A protein surface that mixes exposed loop backbone, hydrophobic side chains and charges of both signs poses an awkward chemical problem. A binder has to cover the greasy parts without stranding polar groups or pressing like charges together. Here that surface belonged to a SHOCT domain-containing protein from Coelosphaeriaceae, and the binder was an antibody Fv. All structures and binding effects were computational predictions, with no experimental measurements behind them.

Target sequence: MKVERPNAPELTPEEQKELERLKGIIESAIADGVISNSEYDNIRNTALEKNPSPELLYQELELYRQLVTEKVRKGVLIAENFE

Starting Fv: VH: EVQLQESGPSLVKPSQTLSLTCSVTGDSITEYSWSWIRKFPGNKLEYMGYISYSGGTDYHPSLKSRISITRDTSKNQHYLQLSSVTTEDTATYYCANNAGVYWGEGTLVTVSA VL: DIVLTQSPATLSVTPGDSVSLSCRASQSISTKLHWYQQKSHESPRLLIKYASTLMSGIPSRFSGSGSGTDFTLSINSVETEDFGMYFCQQAGSGIKTFGGGTKLEIK

Modelled complex:
């Protein structure tokens, strides 16, 4: 999927730190090439726990798509019960 | 169509360092975590360790003092080094993505005096 | 390390027979158990992930079941192309480990 958003608002410094924190959590969870349902739930809960702004939430979802969803589709990552 | 090919010497002397290359075509190695697996005589498989998407590594505890897995993203290759080898390290060595979907053909390495 | 014990070590069958291969873990690994096939002179091939989920392109005569410590790979109506080694692999705790394998051979 290709999405272009040239007029999207910039993240605040605090929001950028949250995005980097989530990235680290996702990368740690997928590092062994598998992701469990419990790891998925933890990532989802982490992404939502601080009631993110709409732009932060958009970027968190895009990060998840790139690191998890697309990698499962490519056969790069094994997901529990994913089809 | 991701393809993997192991390369390196087929004969290594005891106490030397075994060095193998896994060459990857069909996609960038930064899209995957990569592992090395070996099959001993007698059909026993051992997972040796991996290098993650971001370049971090984790290794089998019994190998931790003598193993190194590295990568060169500009050459689209990743590498295994195993130091201080003995005849017990004789095995067929495979590279694979860590999810186990793509595998190389394997290369037999014999450790002999 | 989690030890995986596969049984039997060798299973001799005639094409058309249905078989079950066992894998037991030394501690619970939930469903984090994968099955591989390795035929002579070939690389391992992932058949089943997470105990029961069949990989794309794998024939439906293969199935998997189990959780915790006891896992089974079943093959309904073995075909000649199915002969070879079968390995279970855990990804539940620590470094990944393989079972000792079951050789499926023609009777």

HC and LC denote the antibody's heavy and light chains, each numbered sequentially. Every design was built on, and compared with, the best one so far, called the reference.

## Design 1: LC A91→I

The LC A91→I variant, altered in CDR-L3, was predicted to bind more strongly than the starting Fv, and became the reference. The start could not be placed reliably on the target, whereas the new isoleucine rested against target V34, plausibly supplying a hydrophobic foothold beyond alanine's reach.

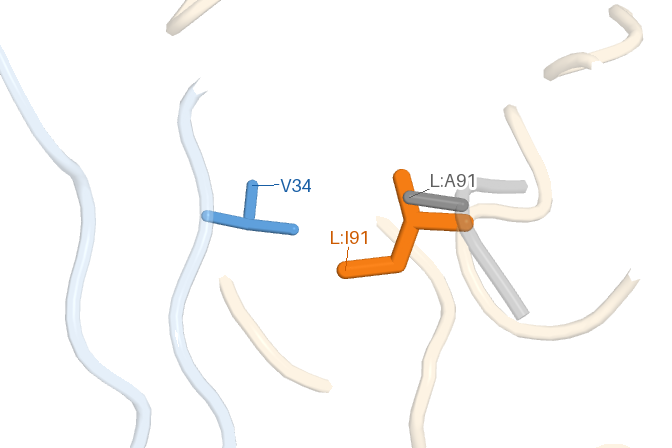
LC A91→I beside target V34, with the old side chain gray, the new one orange and target residues blue. The close-ups each come from a single predicted structure, whose polar contacts are dashed; the description keeps to bonds found in a majority of the models.

## Design 2: LC K32→Q

With LC K32→Q in CDR-L1, the modelled complex was less stable. The lysine had only grazed target S36, yet the glutamine variant had no dependable pose. Positive charge may help near acidic target residues such as E80, though the direct contacts did not explain the loss.

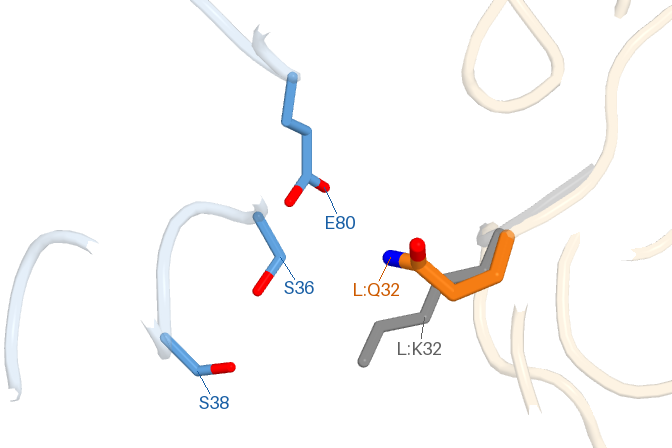
LC K32→Q, laid onto the reference pose, with target S36, S38 and E80.

## Design 3: HC N98→A, LC G94→K

For HC N98→A with LC G94→K, predicted binding was far higher, and both were kept. In CDR-H3, alanine gave up asparagine's hydrogen bond to the target D32 backbone but stayed against that residue. In CDR-L3, lysine reached the target S28 backbone, where glycine had made no lasting contact.

HC N97 also gained a hydrogen bond to the target G75 backbone, and HC Y53 shifted toward target E27. The smaller side chain may have let the loops settle, but neither substitution could take sole credit.

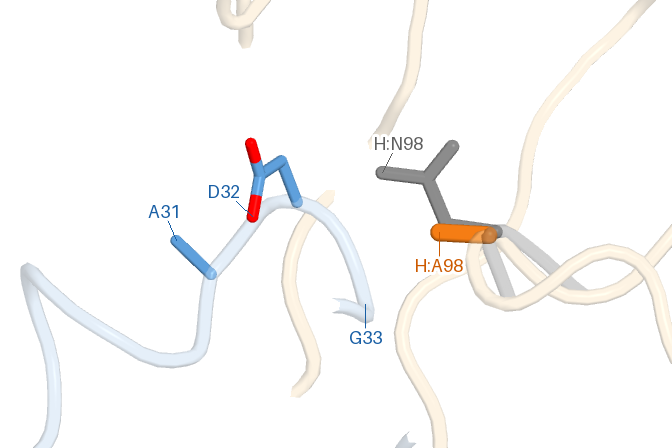
HC N98→A with target A31, D32 and G33.

## Design 4: HC E31→M, HC A98→H

Under HC E31→M and HC A98→H, expected affinity decreased sharply. No reliable pose remained. The CDR-H1 glutamate had formed salt bridges with target K71 and K74, which methionine cannot do, while histidine added bulk beside target D32. Either could have been responsible.

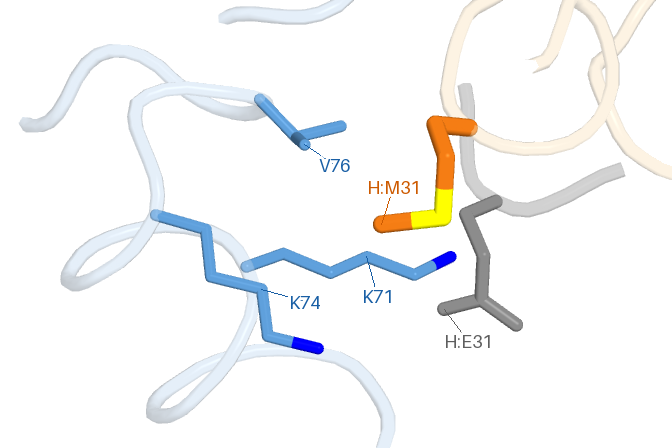
HC E31→M with target K71, K74 and V76.

## Design 5: HC E31→W, LC Y50→R

Once HC E31→W and LC Y50→R were made, the predicted interaction was badly undermined. Tryptophan lay against target K71 and K74 without the salt bridges. In CDR-L2, arginine traded tyrosine's hydrogen bond to the target I35 backbone for bonds to the backbone of A79, E80 and F82, plus a salt bridge with E83.

Meanwhile, CDR-H3 lost its hold on target G33, G75 and L77. Attractive new bonds at one edge apparently did not offset the losses elsewhere.

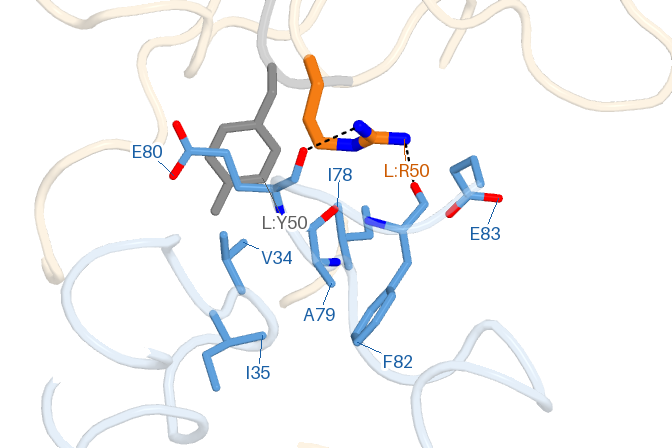
LC Y50→R with target V34, I35, I78, A79, E80, F82 and E83.

## Design 6: HC Y50→E

The HC Y50→E variant was a weaker predicted binder than the reference. This CDR-H2 tyrosine had covered target A31 and D32, but glutamate touched only D32, and neighbouring contacts loosened too. Losing the ring and setting one carboxylate beside another probably both hurt.

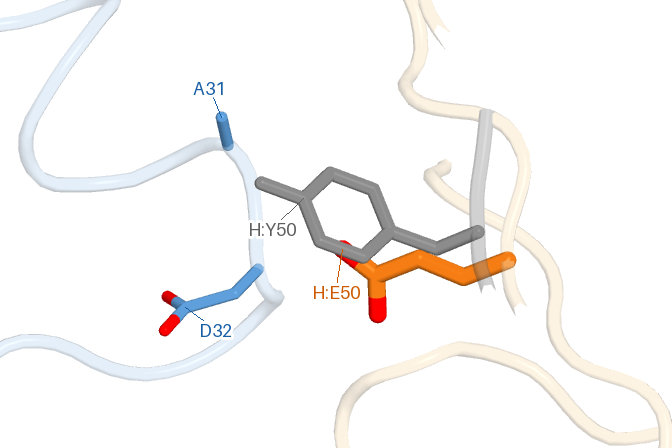
HC Y50→E with target A31 and D32.

## Design 7: HC Y32→I

When CDR-H1 acquired HC Y32→I, the computed complex was more stable, making this the new reference. Both side chains leaned on target V76, and the compact isoleucine may have fitted it better. The contacts alone did not explain the gain: HC D27 lost its salt bridge with target K74, and HC N97 its bond to target G75.

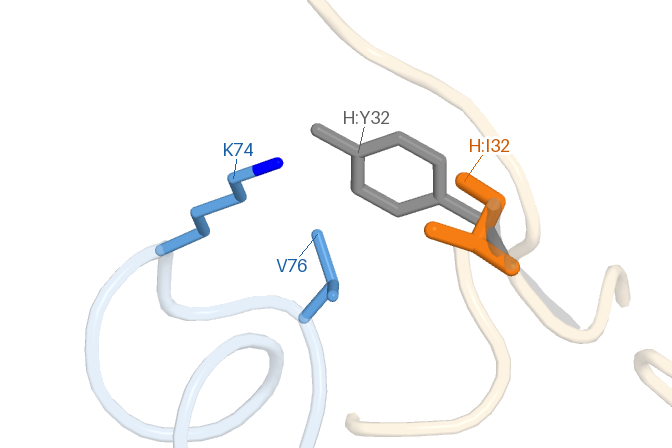
HC Y32→I with target K74 and V76.

## Design 8: HC E31→N, HC W34→Q, HC Y53→L, LC S93→E

For HC E31→N, HC W34→Q, HC Y53→L and LC S93→E together, modelled binding was higher, and all four were carried forward. Leucine in CDR-H2 met target I30, a natural hydrophobic partner, where tyrosine had been lying against L67 and K71. HC N31 kept the hydrogen bond from its own backbone to target K71, so an acid was not essential there.

HC position 34 stayed clear of the target, and LC position 93 still only brushed target D32. The HC D27 salt bridge returned, and HC V101 and Y102 closed onto target G75. Individual contributions could not be separated.

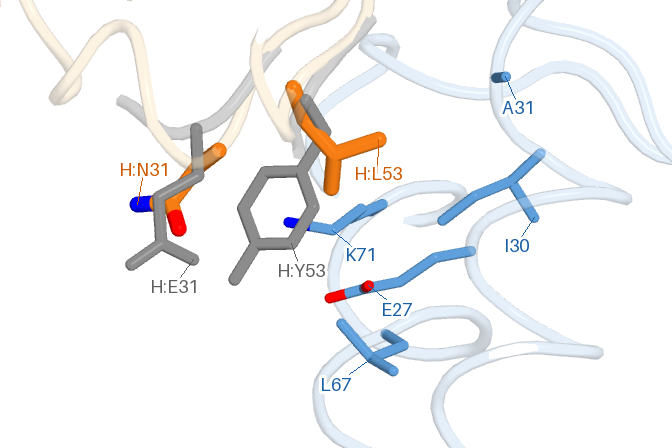
HC Y53→L and HC E31→N with target E27, I30, A31, L67 and K71.

## Design 9: HC A98→D, LC I91→L

With HC A98→D and LC I91→L, predicted affinity fell steeply. The complex no longer had a trustworthy pose. Aspartate put a negative charge where alanine had touched target D32, making repulsion the likelier cause, although reshaping LC I91, by now only skimming target V34, may have contributed.

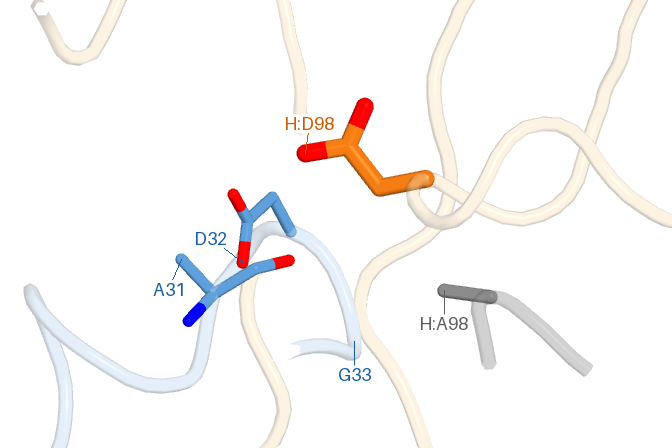
HC A98→D with target A31, D32 and G33.

## Design 10: HC Y102→F

After HC Y102→F in CDR-H3, the modelled interaction was essentially preserved, and the reference kept its tyrosine. Phenylalanine still covered target G75 and V76 but lost the hydrogen bond to the K74 backbone, suggesting that the ring mattered more than the hydroxyl.

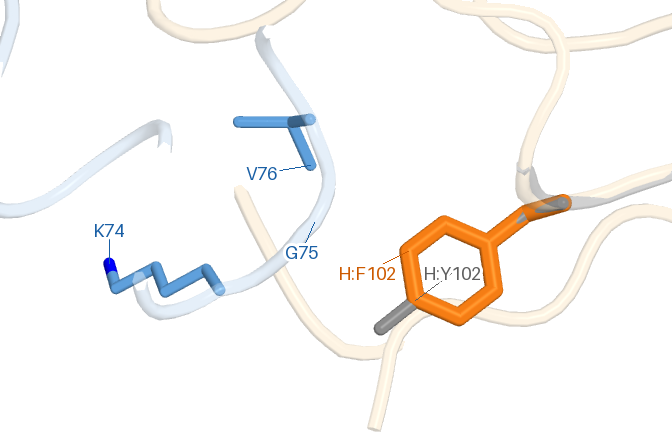
HC Y102→F with target K74, G75 and V76.

## Design 11: HC A98→R

The HC A98→R variant was predicted to be a much weaker binder. Arginine might seem an ideal partner for target D32, but it formed no salt bridge, bonding instead to the target A31 backbone. HC Y50 came away from A31 and D32, and HC N31 from target K71. The position seemed too cramped for a long side chain, even one of complementary charge.

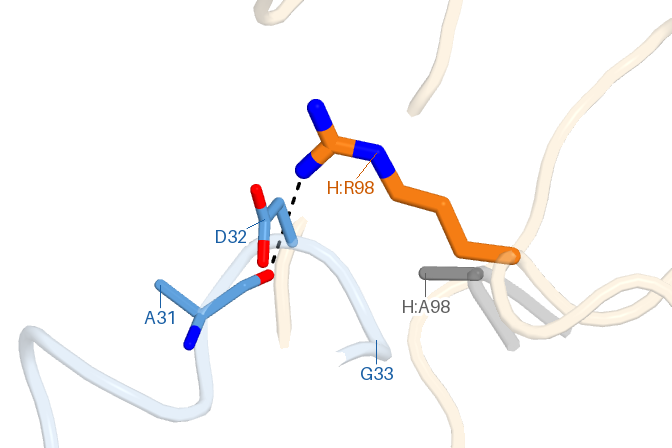
HC A98→R with target A31, D32 and G33.

## Design 12: LC Y50→F, LC K96→Y

Given LC Y50→F and LC K96→Y, the computed complex was far less stable. Phenylalanine stayed on target I78, A79 and E80 and added V34, but lost the hydrogen bond to the I35 backbone. In CDR-L3, tyrosine replaced lysine's salt bridge to target D32 with a neutral hydrogen bond. Either polar loss could have been costly.

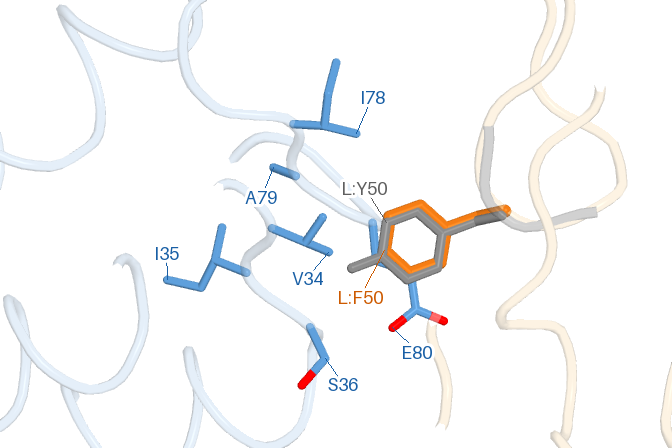
LC Y50→F with target V34, I35, S36, I78, A79 and E80.

## Design 13: HC N31→Q, HC A99→W, HC Y102→D, LC K94→S

For HC N31→Q, HC A99→W, HC Y102→D and LC K94→S, expected binding was far lower. No credible pose emerged. Tryptophan may have overfilled alanine's spot against target V76 and L77, and aspartate removed the ring over G75 and V76. Serine took away a lysine that now lay beside target D32, while glutamine lengthened the residue next to target K71. Blame could not be apportioned.

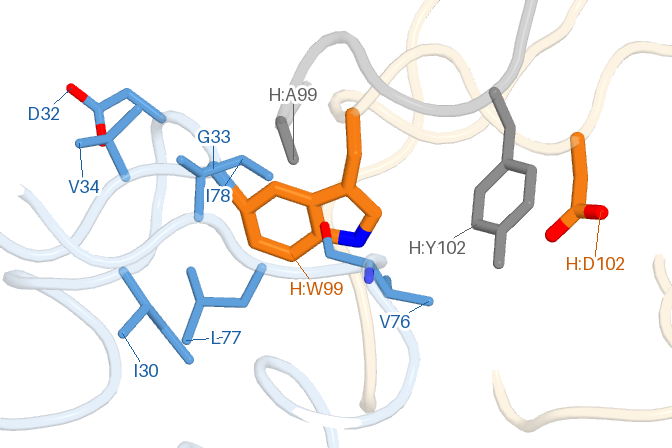
HC A99→W and HC Y102→D with target I30, D32, G33, V34, V76, L77 and I78.

## Design 14: HC S52→Y, LC Y50→H

With HC S52→Y and LC Y50→H, predicted affinity decreased greatly. Histidine retained only target E80, giving up I35, I78 and A79. The new CDR-H2 tyrosine touched target A31 as serine had, but its bulk may have displaced HC Y50 from A31 and HC L53 from target I30. LC K96 also lost its salt bridge.

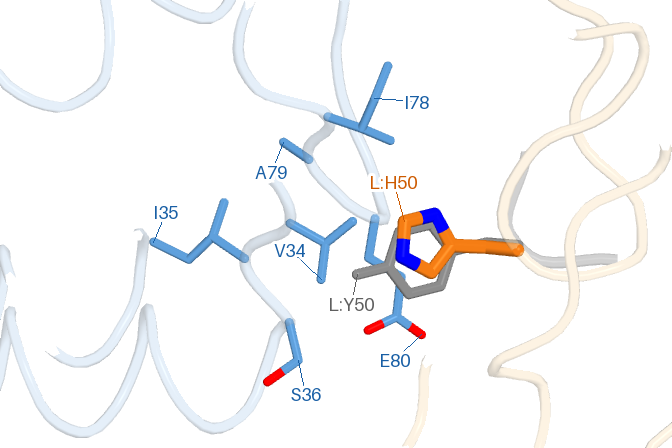
LC Y50→H with target V34, I35, S36, I78, A79 and E80.

## Design 15: HC Y50→V, HC L53→F, HC V101→S, LC E93→P

Once HC Y50→V, HC L53→F, HC V101→S and LC E93→P were made, the computed interaction was severely weakened. The pose became uncertain. Valine shrank the cover over target A31 and D32, serine removed hydrophobic surface from G75 and I78, and phenylalanine added bulk at I30. Proline may also have distorted CDR-L3.

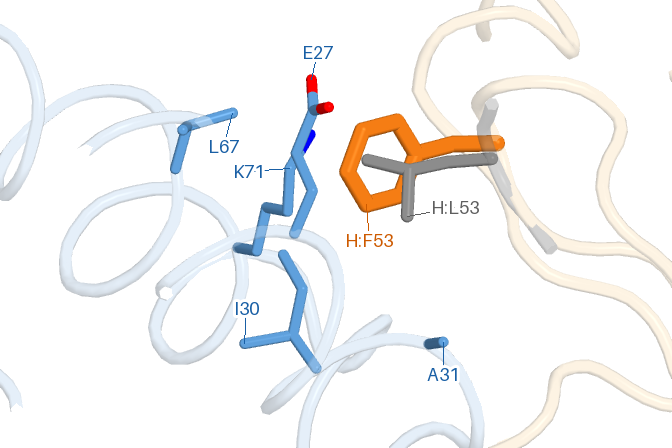
HC L53→F, laid onto the reference pose, with target E27, I30, A31, L67 and K71.

## Design 16: HC I32→P, HC G56→K, HC A98→R, HC V101→I

The variant combining HC I32→P, HC G56→K, HC A98→R and HC V101→I was a far weaker predicted binder. Proline lost target V76, and CDR-H1 shed its polar links to target A31, K71 and K74. Lysine found no partner, isoleucine kept valine's contacts, and arginine again lay against target D32. That arginine had been damaging by itself, so the others were hard to judge.

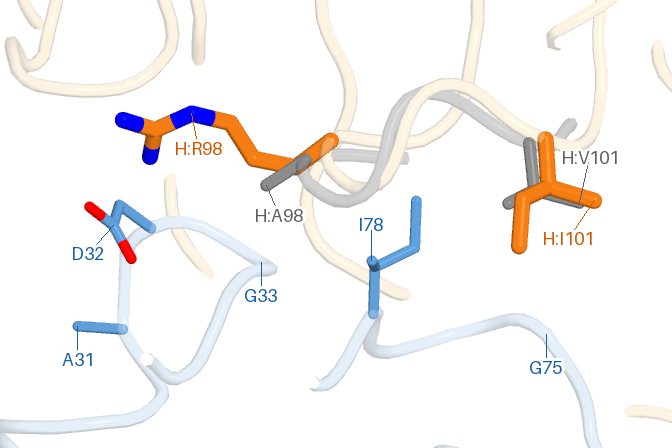
HC A98→R and HC V101→I with target A31, D32, G33, G75 and I78.

## Design 17: HC D27→E, LC T53→V

With HC D27→E and LC T53→V, the modelled complex was about as stable as before, and the reference stood. The longer CDR-H1 acid kept the salt bridge with target K74, while the CDR-L2 valine gave up only a glancing contact with target E80.

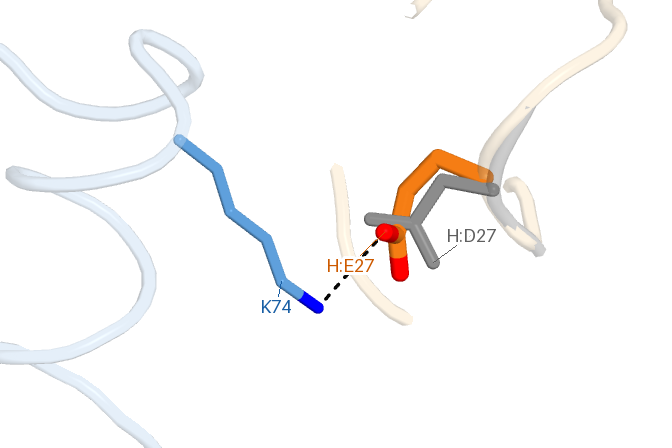
HC D27→E with target K74.

## What the target wanted

Design 8 was the best overall, with a confidently modelled interface and far stronger predicted binding than the start. It carried HC E31→N, Y32→I, W34→Q, Y53→L and N98→A, and LC A91→I, S93→E and G94→K.

Final Fv: VH: EVQLQESGPSLVKPSQTLSLTCSVTGDSITNISQSWIRKFPGNKLEYMGYISLSGGTDYHPSLKSRISITRDTSKNQHYLQLSSVTTEDTATYYCANAAGVYWGEGTLVTVSA VL: DIVLTQSPATLSVTPGDSVSLSCRASQSISTKLHWYQQKSHESPRLLIKYASTLMSGIPSRFSGSGSGTDFTLSINSVETEDFGMYFCQQIGEKIKTFGGGTKLEIK

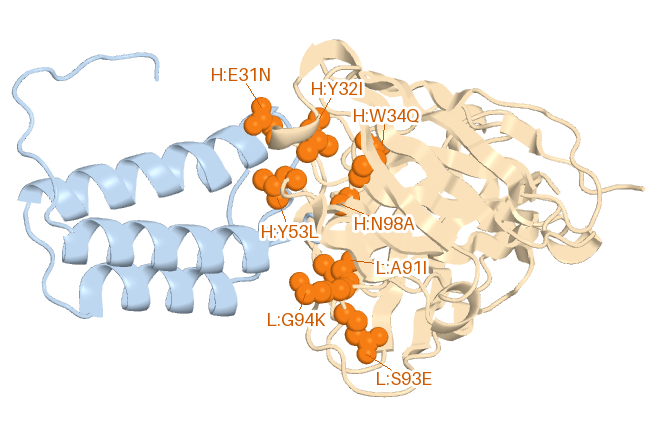
The final complex, with the target pale blue, the binder pale orange and side chains that differ from the start as orange spheres.

Around target A31 and D32, the predictions favored a small residue at HC 98, an aromatic at HC 50 and lysines at LC 94 and 96. Along target G75 to I78, they favored hydrophobic cover from HC I32, A99 and V101, LC L46 and M55, and a ring at HC 102, with or without its hydroxyl.

At the edges, the best model placed HC L53 on target I30, an acid at HC 27 opposite target K74, and LC Y50 where it could both cover target I78 to E80 and bond to the I35 backbone. HC S33, HC N97 and LC K49 secured further stretches of target backbone.

The predictions argued against bulk or charge at HC 98, an acid at HC 50 and losing the lysine at LC 32. Less certainly, since those substitutions came in combinations, they also disfavored replacing LC Y50 or K96, or enlarging HC S52 or A99.